Tuning an antibody Fv against a head-closure protein

Our target was a head-closure protein, with this sequence: MAVKQYPYKLKALIHSEGYFDQSTAEWTGGTSEWVDFGFCRDEGSTSKKQTEDGEFYIQTSVIYAPKSIKNIDKGTKVQVWDGDALRLEGNVVNFVKDQLHARIWL

The starting antibody Fv, numbered sequentially along each chain, was: VH: QVQLVQSGAEVKKPGASVKVSCKASGYTLTDYITNWVRQATGQGLEWMGGMYPSIGLKGYAQKFQGRVTMTTNTAISTAYMELSSLRSEDTAVYYCVRQDVYDDDDYDINRFDPWGQGTLVTVSS VL: QSVLTQPPSASGTPGQRVTISCSGSSSFISDSYVSWYQQLPGTAPKLLIYSNNKRPSGVPDRFSGSKSGTSASLAIGGLQSEDEADYYCAASPIGRFLGLVFGGGTRLTVL

This is the structural model for those sequences.
């Protein structure tokens, strides 16, 4: 069985057709929809931090997708699905396209 | 060069509608958000709404709910804002402005330029 | 009635540094991208600062922006007579593509 590069599905929660109240800076109305952003692969990431008391580790999630993926705004809620199984949910912290991949940090 | 050129000044009576055009050149209109901002004489800037055609996104300021419609004609690289049921307080200069939300080198980009030259709409009886 | 408050006026003399504030309610400023615009009489606004502190090409580095807590600031160093204009802050919520609020504007006089 061959390993797929992007075996999972990426969805993002998009708000559309709402109204913005400039006196409160709040959105009202409209709909929130989980929009299919194509195939992806999520992986855990561990980075090392140094402090005066020693070292500790921070775990983060990174999602890889094809470069053709539509841009995803910072703070957008996303989900990664394996069929009907939810693998990961979080809010986008960073989104980078390089020559090979789009990478999405949570 | 990247620029936005708007339609000319208009004079309208109360109750009428106005449709202002904004022709984009030097970039692909659907790849960016187009916003509309107005400014009454001697007053501040006021956001009216915007749209992001490539993902089908529209949003309007609540103040204009039911009166404003924003559309595009991608074949001629032109965005439109239509405001109906005009009142004297709608007398203002109307600007379109491009919003860039992506850069390969800078994901935190949220950049509003260029601006159109403005379209004066005068509503008088 | 804007959620963003700017002083209505500011002044300085040539060569001085002037700071224009932009205050928001609660966490709005901290949860938004802030931008600044210069408007000369009879002209469209011109972008000075985007994404809190970034300058587009062609804007002199004597213009700088910063953001802290519920407040943002535009600093103009080496003040020149041509800097006499109206200045607007604006904020757009992070996590949404759309939505923009302008401050009331600050008229800068160069004495």
């Amino acid at each position: 069985m061959a390993v797929k590069q992007y075996p999972y599905k990426l969805k993002a929660l998009i708000h559309s057709e709402g109204y913005f109240d400039q006196s409160t800076a709040e959105w009202t109305g409209g709909t929130s929809e989980w929009v299919d952003f194509g195939f992806c692969r999520d992986e855990g990431s561990t980075s090392k931090k140094q402090t005066e008391d020693g070292e500790f580790y921070i775990q983060t999630s990174v999602i890889y997708a094809p470069k053709s993926i539509k841009n995803i705004d910072k703070g957008t809620k996303v989900q990664v699905w394996d069929g009907d199984a939810l693998r990961l949910e979080g809010n986008v912290v960073n989104f980078v396209k390089d020559q090979l991949h789009a990478r999405i940090w949570l | 060069q990247v620029q936005l050129v708007q339609s000319g000044a208009e004079v309208k009576k109360p109750g009428a509608s106005v449709k202002v055009s904004c022709k984009a050149s030097g970039y692909t209109l659907t790849d960016y958000i187009t916003n509309w901002v107005r400014q009454a004489t001697g007053q501040g800037l006021e956001w009216m709404g915007g749209m992001y055609p490539s993902i089908g996104l529209k949003g309007y300021a609540q103040k204009f709910q039911g009166r404003v419609t924003m559309t595009t004609n991608t074949a001629i690289s032109t965005a439109y804002m239509e405001l109906s049921s005009l009142r004297s307080e709608d007398t203002a200069v109307y600007y379109c402005v491009r919003q860039d939300v992506y850069d390969d080198d800078d994901y935190d980009i949220n950049r509003f330029d260029p601006w159109g030259q403005g379209t004066l709409v005068t509503v008088s009886s | 009635q804007s959620v963003l408050t700017q002083p209505p006026s500011a002044s300085g003399t040539p060569g001085q540094r002037v700071t224009i504030s932009c205050s928001g309610s609660s966490s709005f400023i901290s949860d938004s991208y802030v931008s600044w615009y210069q408007q000369l009489p009879g002209t469209a606004p011109k972008l000075l600062i985007y994404s809190n502190n970034k300058r587009p090409s062609g804007v002199p580095d004597r213009f700088s922006g910063s953001k802290s807590g519920t407040s943002a600031s535009l600093a103009i160093g080496g003040l020149q007579s041509e800097d006499e204009a109206d200045y607007y802050c604006a904020a757009s919520p992070i996590g949404r593509f759309l939505g923009l609020v302008f401050g009331g504007g600050t008229r800068l006089t160069v004495l």

All the structures and binding outcomes that follow were estimated by computation, and none has been measured.

We began in the third loop of the light chain, with G99L. Glycine has no side chain, and this one only grazed the target's F20 and W27. In the prediction, the leucine version came out behind the starting design. The model could not settle on a convincing arrangement of the complex, so there were no new contacts to read. Leucine beside two aromatic rings sounds reasonable, but it may have been too long for the space, or the loop may have needed a backbone shape that leucine does not favor.

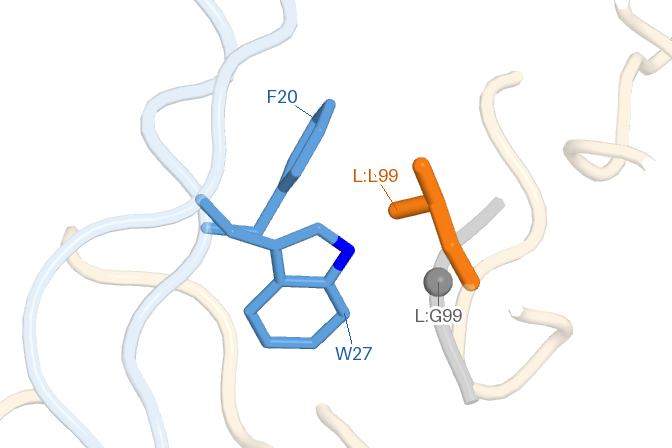
Light-chain G99L with the target's F20 and W27; in these close-ups the old side chain is gray, the new one orange and the target's residues blue. Only one of the repeated predictions is pictured each time, with dashes for its possible hydrogen bonds; a bond that most other predictions lack is treated as absent in the text.

Next, still from the starting design, came heavy-chain K58H, in the second heavy-chain loop. The lysine's backbone was hydrogen-bonded to the backbone of the target's E17. This substitution was expected to hurt, and it left the placement of the antibody uncertain. Histidine could in principle make the same backbone bond, so that contact does not explain the result. Perhaps the long, positively charged lysine was simply a better neighbor for a glutamate.

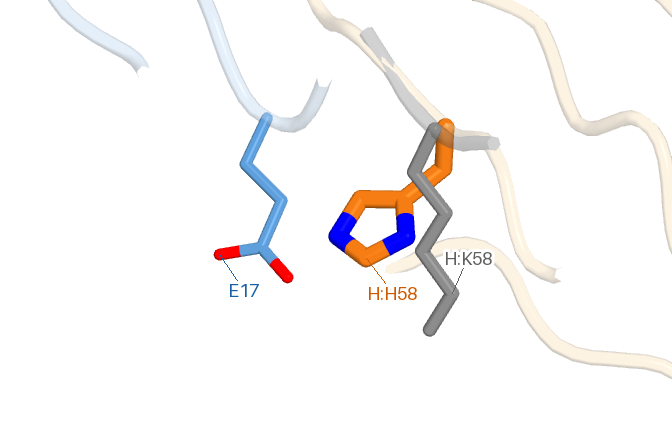
Heavy-chain K58H beside the target's E17, with the variant laid onto the earlier design's pose.

We then moved one residue back for heavy-chain L57H, where the leucine rested against the target's S16. By the model, binding was about as likely as before. The histidine still lay against S16 and also reached I14, so a modest, partly polar ring seemed to fit here without offering an advantage. Leucine stayed.

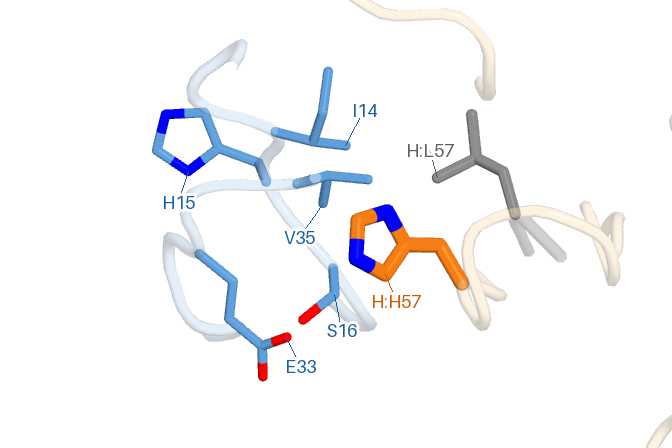
Heavy-chain L57H with the target's I14, H15, S16, E33 and V35.

The following step returned to the light-chain glycine that brushed the target's F20 and W27, this time with G99P. Proline came out ahead in the prediction and gave us a new best design so far. Its ring packed against both aromatic residues. Around it, light-chain V3 gained a backbone hydrogen bond with the target's Q22, and the backbone of light-chain F97 gained one to D73. Meanwhile the hydrogen bond from light-chain L100 to Q22 disappeared, as did the packing of heavy-chain W47 on F20. Why proline, when leucine had fallen behind? Probably because it offers a compact nonpolar surface and also restrains the backbone, which could hold the loop in a useful shape.

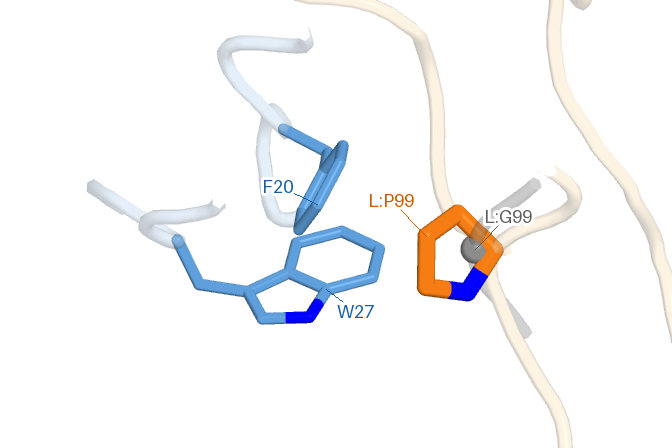
Light-chain G99P with the target's F20 and W27, with the old binder laid onto the new pose.

With that proline carried forward, we came to heavy-chain L57R. The leucine now touched the target's I14 as well as S16. Arginine made the antibody less likely to bind, by the model, and no dependable pose emerged. Since histidine had been tolerated, some polarity was apparently acceptable here; a long side chain with a full charge, next to an isoleucine, may have been too much.

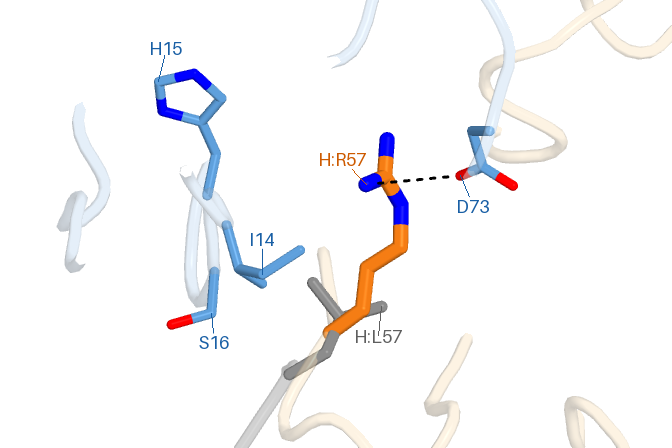
Heavy-chain L57R with the target's I14, H15, S16 and D73.

Back in the third light-chain loop, the next substitution was F97V. The phenylalanine packed against the target's D73, and its backbone was hydrogen-bonded to the same residue. The prediction put valine behind the best design so far, with no clear docking geometry. Valine branches right next to the backbone, which might have disturbed that hydrogen bond, and it has no polar group of its own to offer an aspartate.

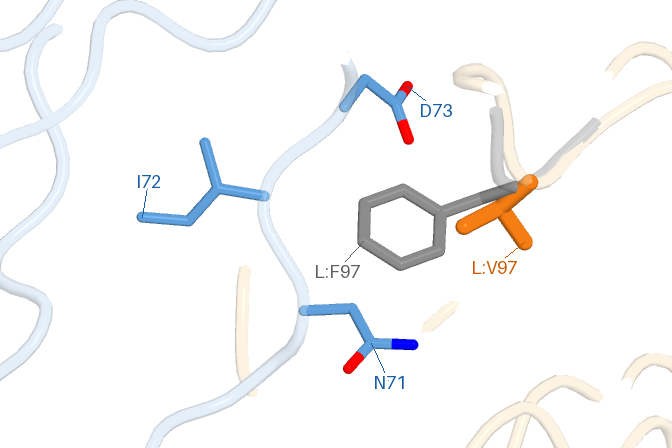
Light-chain F97V with the target's N71, I72 and D73, with the variant laid onto the earlier design's pose.

Then came heavy-chain L57W, again replacing the leucine that lay against the target's I14 and S16. This was expected to hurt a great deal, and the model found no placement it could trust. Taken together, the variants suggested a limit on size: leucine and histidine fitted, while the longer arginine and the much bulkier tryptophan apparently did not.

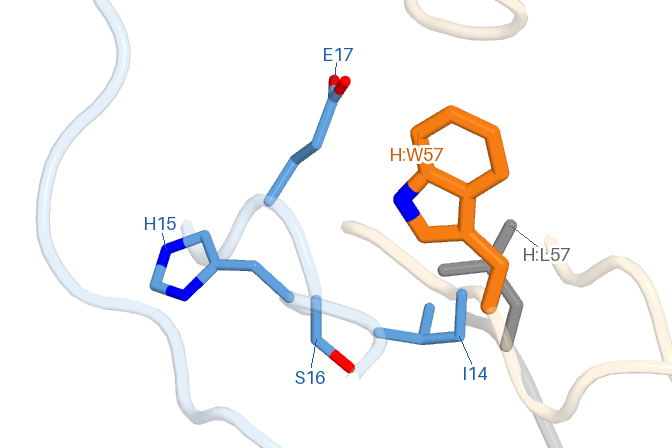
Heavy-chain L57W with the target's I14, H15, S16 and E17.

We turned to the third heavy-chain loop for Y107V. In the best design so far, this tyrosine packed against the target's N71 and F95 and made a hydrogen bond to the backbone of I72. The valine version came out behind in the prediction, and its complex was too uncertain to interpret. Valine gives up both the ring and the hydroxyl, and may have supplied too little in their place.

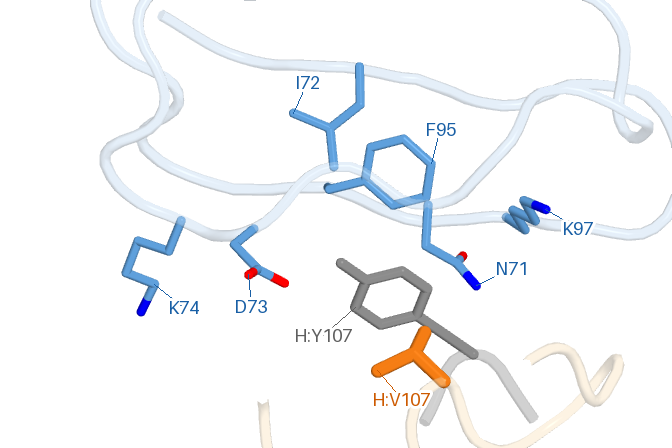
Heavy-chain Y107V with the target's N71, I72, D73, K74, F95 and K97.

The next step was light-chain L98F, just before the proline. The leucine here sat against the target's W27. With phenylalanine, the antibody was far less likely to bind, by the model, and had no reliable pose. It is tempting to pair one aromatic ring with another, but a rigid ring needs room and the right angle, and leucine probably fitted this tryptophan in a way that phenylalanine could not.

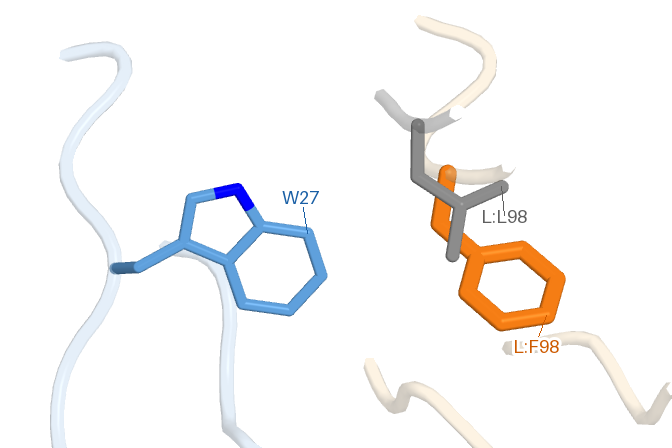
Light-chain L98F beside the target's W27.

Now consider heavy-chain Y107I, which replaced the same tyrosine that touched the target's N71 and F95 and bonded to the I72 backbone. This substitution was expected to help, and it joined the proline in the best design so far. Yet the isoleucine made no consistent contact with the target. Elsewhere, light-chain V3 stopped packing on A25, and light-chain R96 lost a backbone hydrogen bond to D73. So the contacts do not explain the gain. Evidently the tyrosine's ring and hydroxyl were dispensable, and isoleucine, a little larger than valine, may have supported the loop's own shape better.

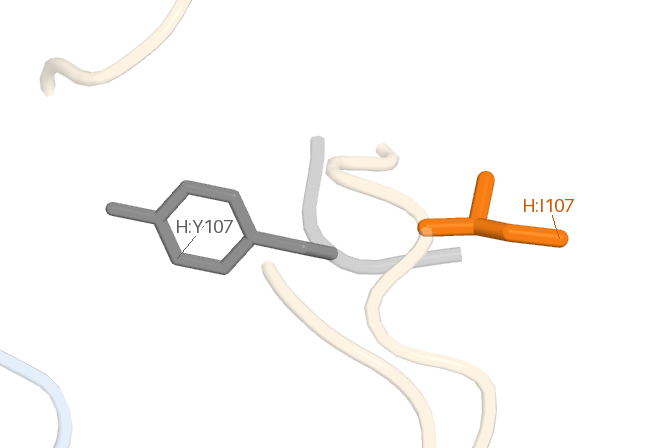
Heavy-chain Y107I, with the old binder laid onto the new pose and no target residue close enough to be drawn.

On this updated design, light-chain L98F was tried again, with the leucine still resting on the target's W27. It came out far behind in the prediction, once more without a trustworthy complex. Seeing this in both backgrounds strengthened the inference that the position suited leucine's shape better than a ring.

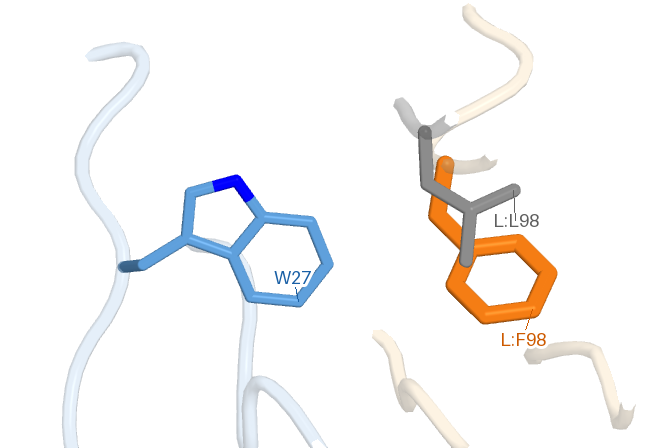
Light-chain L98F in the design carrying heavy-chain I107, beside the target's W27.

The next step combined three substitutions: heavy-chain Y102L, light-chain F97S and light-chain L100Q. Going in, heavy-chain Y102 only skimmed the target's N71. Light-chain F97 packed on N71 and D73 and kept its backbone hydrogen bond to D73, while light-chain L100 had just a glancing contact with Q22. Together they made binding more likely, by the model, and all three were carried forward.

Heavy-chain L102 now nestled against the target's N71, F95 and K97. Light-chain S97 kept the backbone bond to D73 and added a side-chain hydrogen bond to it, while light-chain Q100 had no lasting contact. Heavy-chain Y52 and V101 also came to pack on N71, with Y52 hydrogen-bonding to its backbone, although heavy-chain L57 lost touch with S16. Serine's hydroxyl suits an aspartate in a way valine cannot, and leucine may have fitted more snugly than tyrosine. But the substitutions arrived together, so we cannot give any one of them the credit.

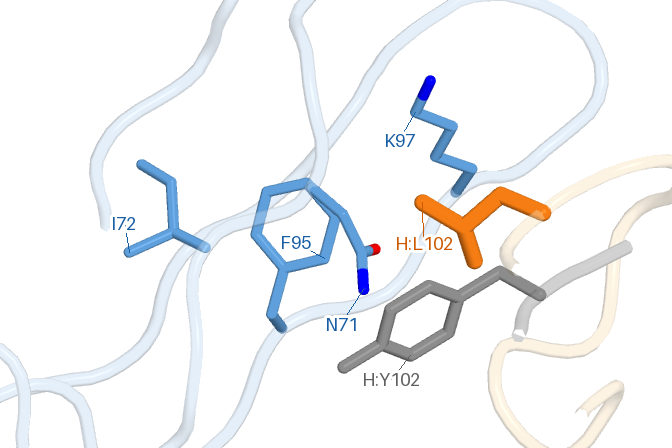
Heavy-chain Y102L with the target's N71, I72, F95 and K97.

From there we went to heavy-chain I55E, in the second heavy-chain loop, where the isoleucine packed against the target's F37 and K70. The prediction placed this variant far behind, and the model could not dock it with confidence. You might have hoped for a salt bridge to the lysine. However, glutamate also puts a charge beside a phenylalanine, and the likely cost was the nonpolar packing on that ring and on the lysine's carbon chain.

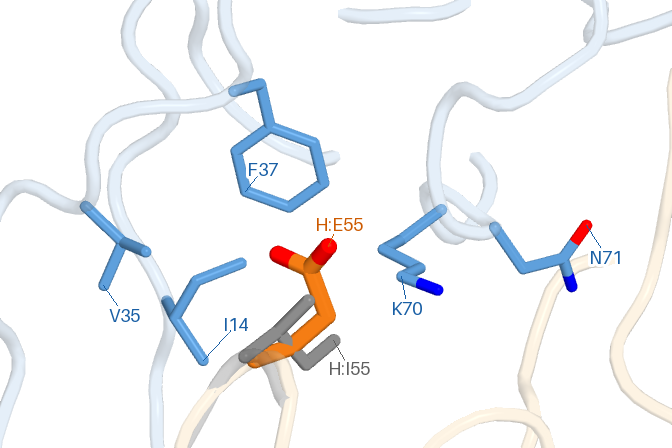
Heavy-chain I55E with the target's I14, V35, F37, K70 and N71, with the variant laid onto the earlier design's pose.

Heavy-chain L102R then replaced the leucine lying against the target's N71, F95 and K97. It was expected neither to help nor to hurt. Arginine kept the packing on N71 and F95 and added a hydrogen bond to the F95 backbone, but no longer packed on K97. The gain and the loss may have roughly cancelled, and leucine was retained.

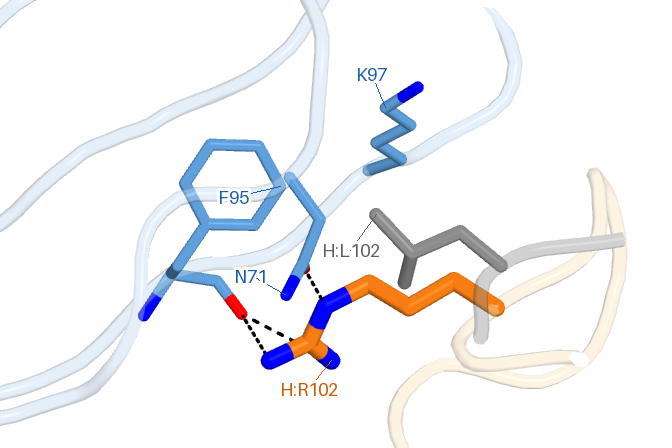
Heavy-chain L102R with the target's N71, F95 and K97.

Another step brought together heavy-chain S54D, light-chain F28L and light-chain G95Y. The serine lay against the target's K70, the phenylalanine packed on A25, and the glycine shared a backbone hydrogen bond with K74. This combination was much less likely to bind, by the model. Heavy-chain D54 did form a salt bridge with K70, and heavy-chain Y52 gained packing there. But light-chain L28 lost steady contact with the target, light-chain Y95 gave up the K74 bond and merely grazed D73, and light-chain V3 lost its backbone bond with Q22. The light-chain losses plausibly outweighed the salt bridge, though no single substitution can be blamed.

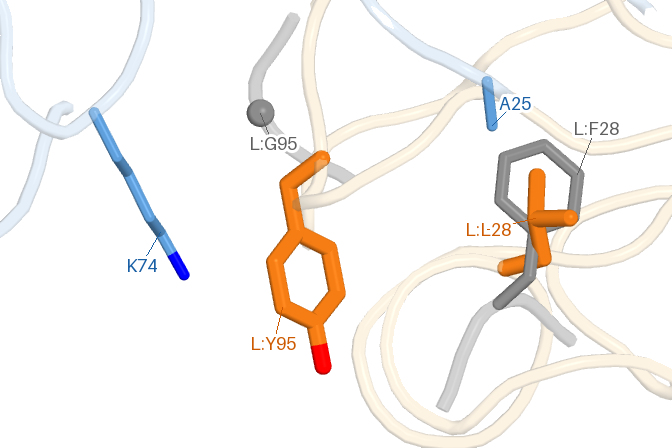
Light-chain G95Y and F28L with the target's A25 and K74.

The best design overall therefore carried heavy-chain Y102L and Y107I, with light-chain F97S, G99P and L100Q. It came out far ahead of the start in the prediction, with a confidently modelled interface in which heavy-chain I107 now touched the target's V96.

Its sequence was: VH: QVQLVQSGAEVKKPGASVKVSCKASGYTLTDYITNWVRQATGQGLEWMGGMYPSIGLKGYAQKFQGRVTMTTNTAISTAYMELSSLRSEDTAVYYCVRQDVLDDDDIDINRFDPWGQGTLVTVSS VL: QSVLTQPPSASGTPGQRVTISCSGSSSFISDSYVSWYQQLPGTAPKLLIYSNNKRPSGVPDRFSGSKSGTSASLAIGGLQSEDEADYYCAASPIGRSLPQVFGGGTRLTVL

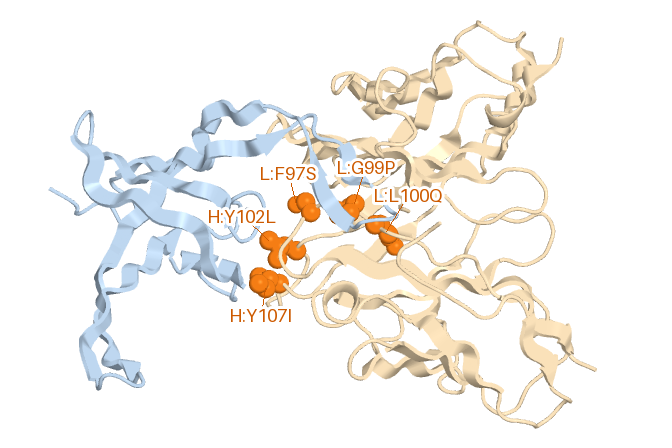
The whole final complex, with the target pale blue, the binder pale orange and the side chains that differ from the start as orange spheres.

So what does this target want? The predictions favor compact nonpolar side chains against its F20 and W27, namely light-chain L98 and P99, and nonpolar heavy-chain I55 against F37 and K70. They favor a medium-sized residue at heavy-chain 57, by the target's I14, and lysine at heavy-chain 58, which ended in a salt bridge with E17. At heavy-chain 102, leucine or arginine could cover the target's N71 and F95, and at heavy-chain 107 isoleucine was preferred to tyrosine or valine. Light-chain S97 offered a hydroxyl to the target's D73, though it was tested only in combination.

The favored design also kept backbone hydrogen bonds from heavy-chain K58, Y60 and Q62 along the target's E17 to F20, and from light-chain V3 and G95 to Q22 and K74. The predictions argue against arginine or tryptophan at heavy-chain 57, histidine at 58 and glutamate at 55, and against valine at light-chain 97, phenylalanine at 98 and leucine at 99. Above all, they favor side chains that fit the space and preserve those backbone contacts over extra bulk or a tempting charge pair.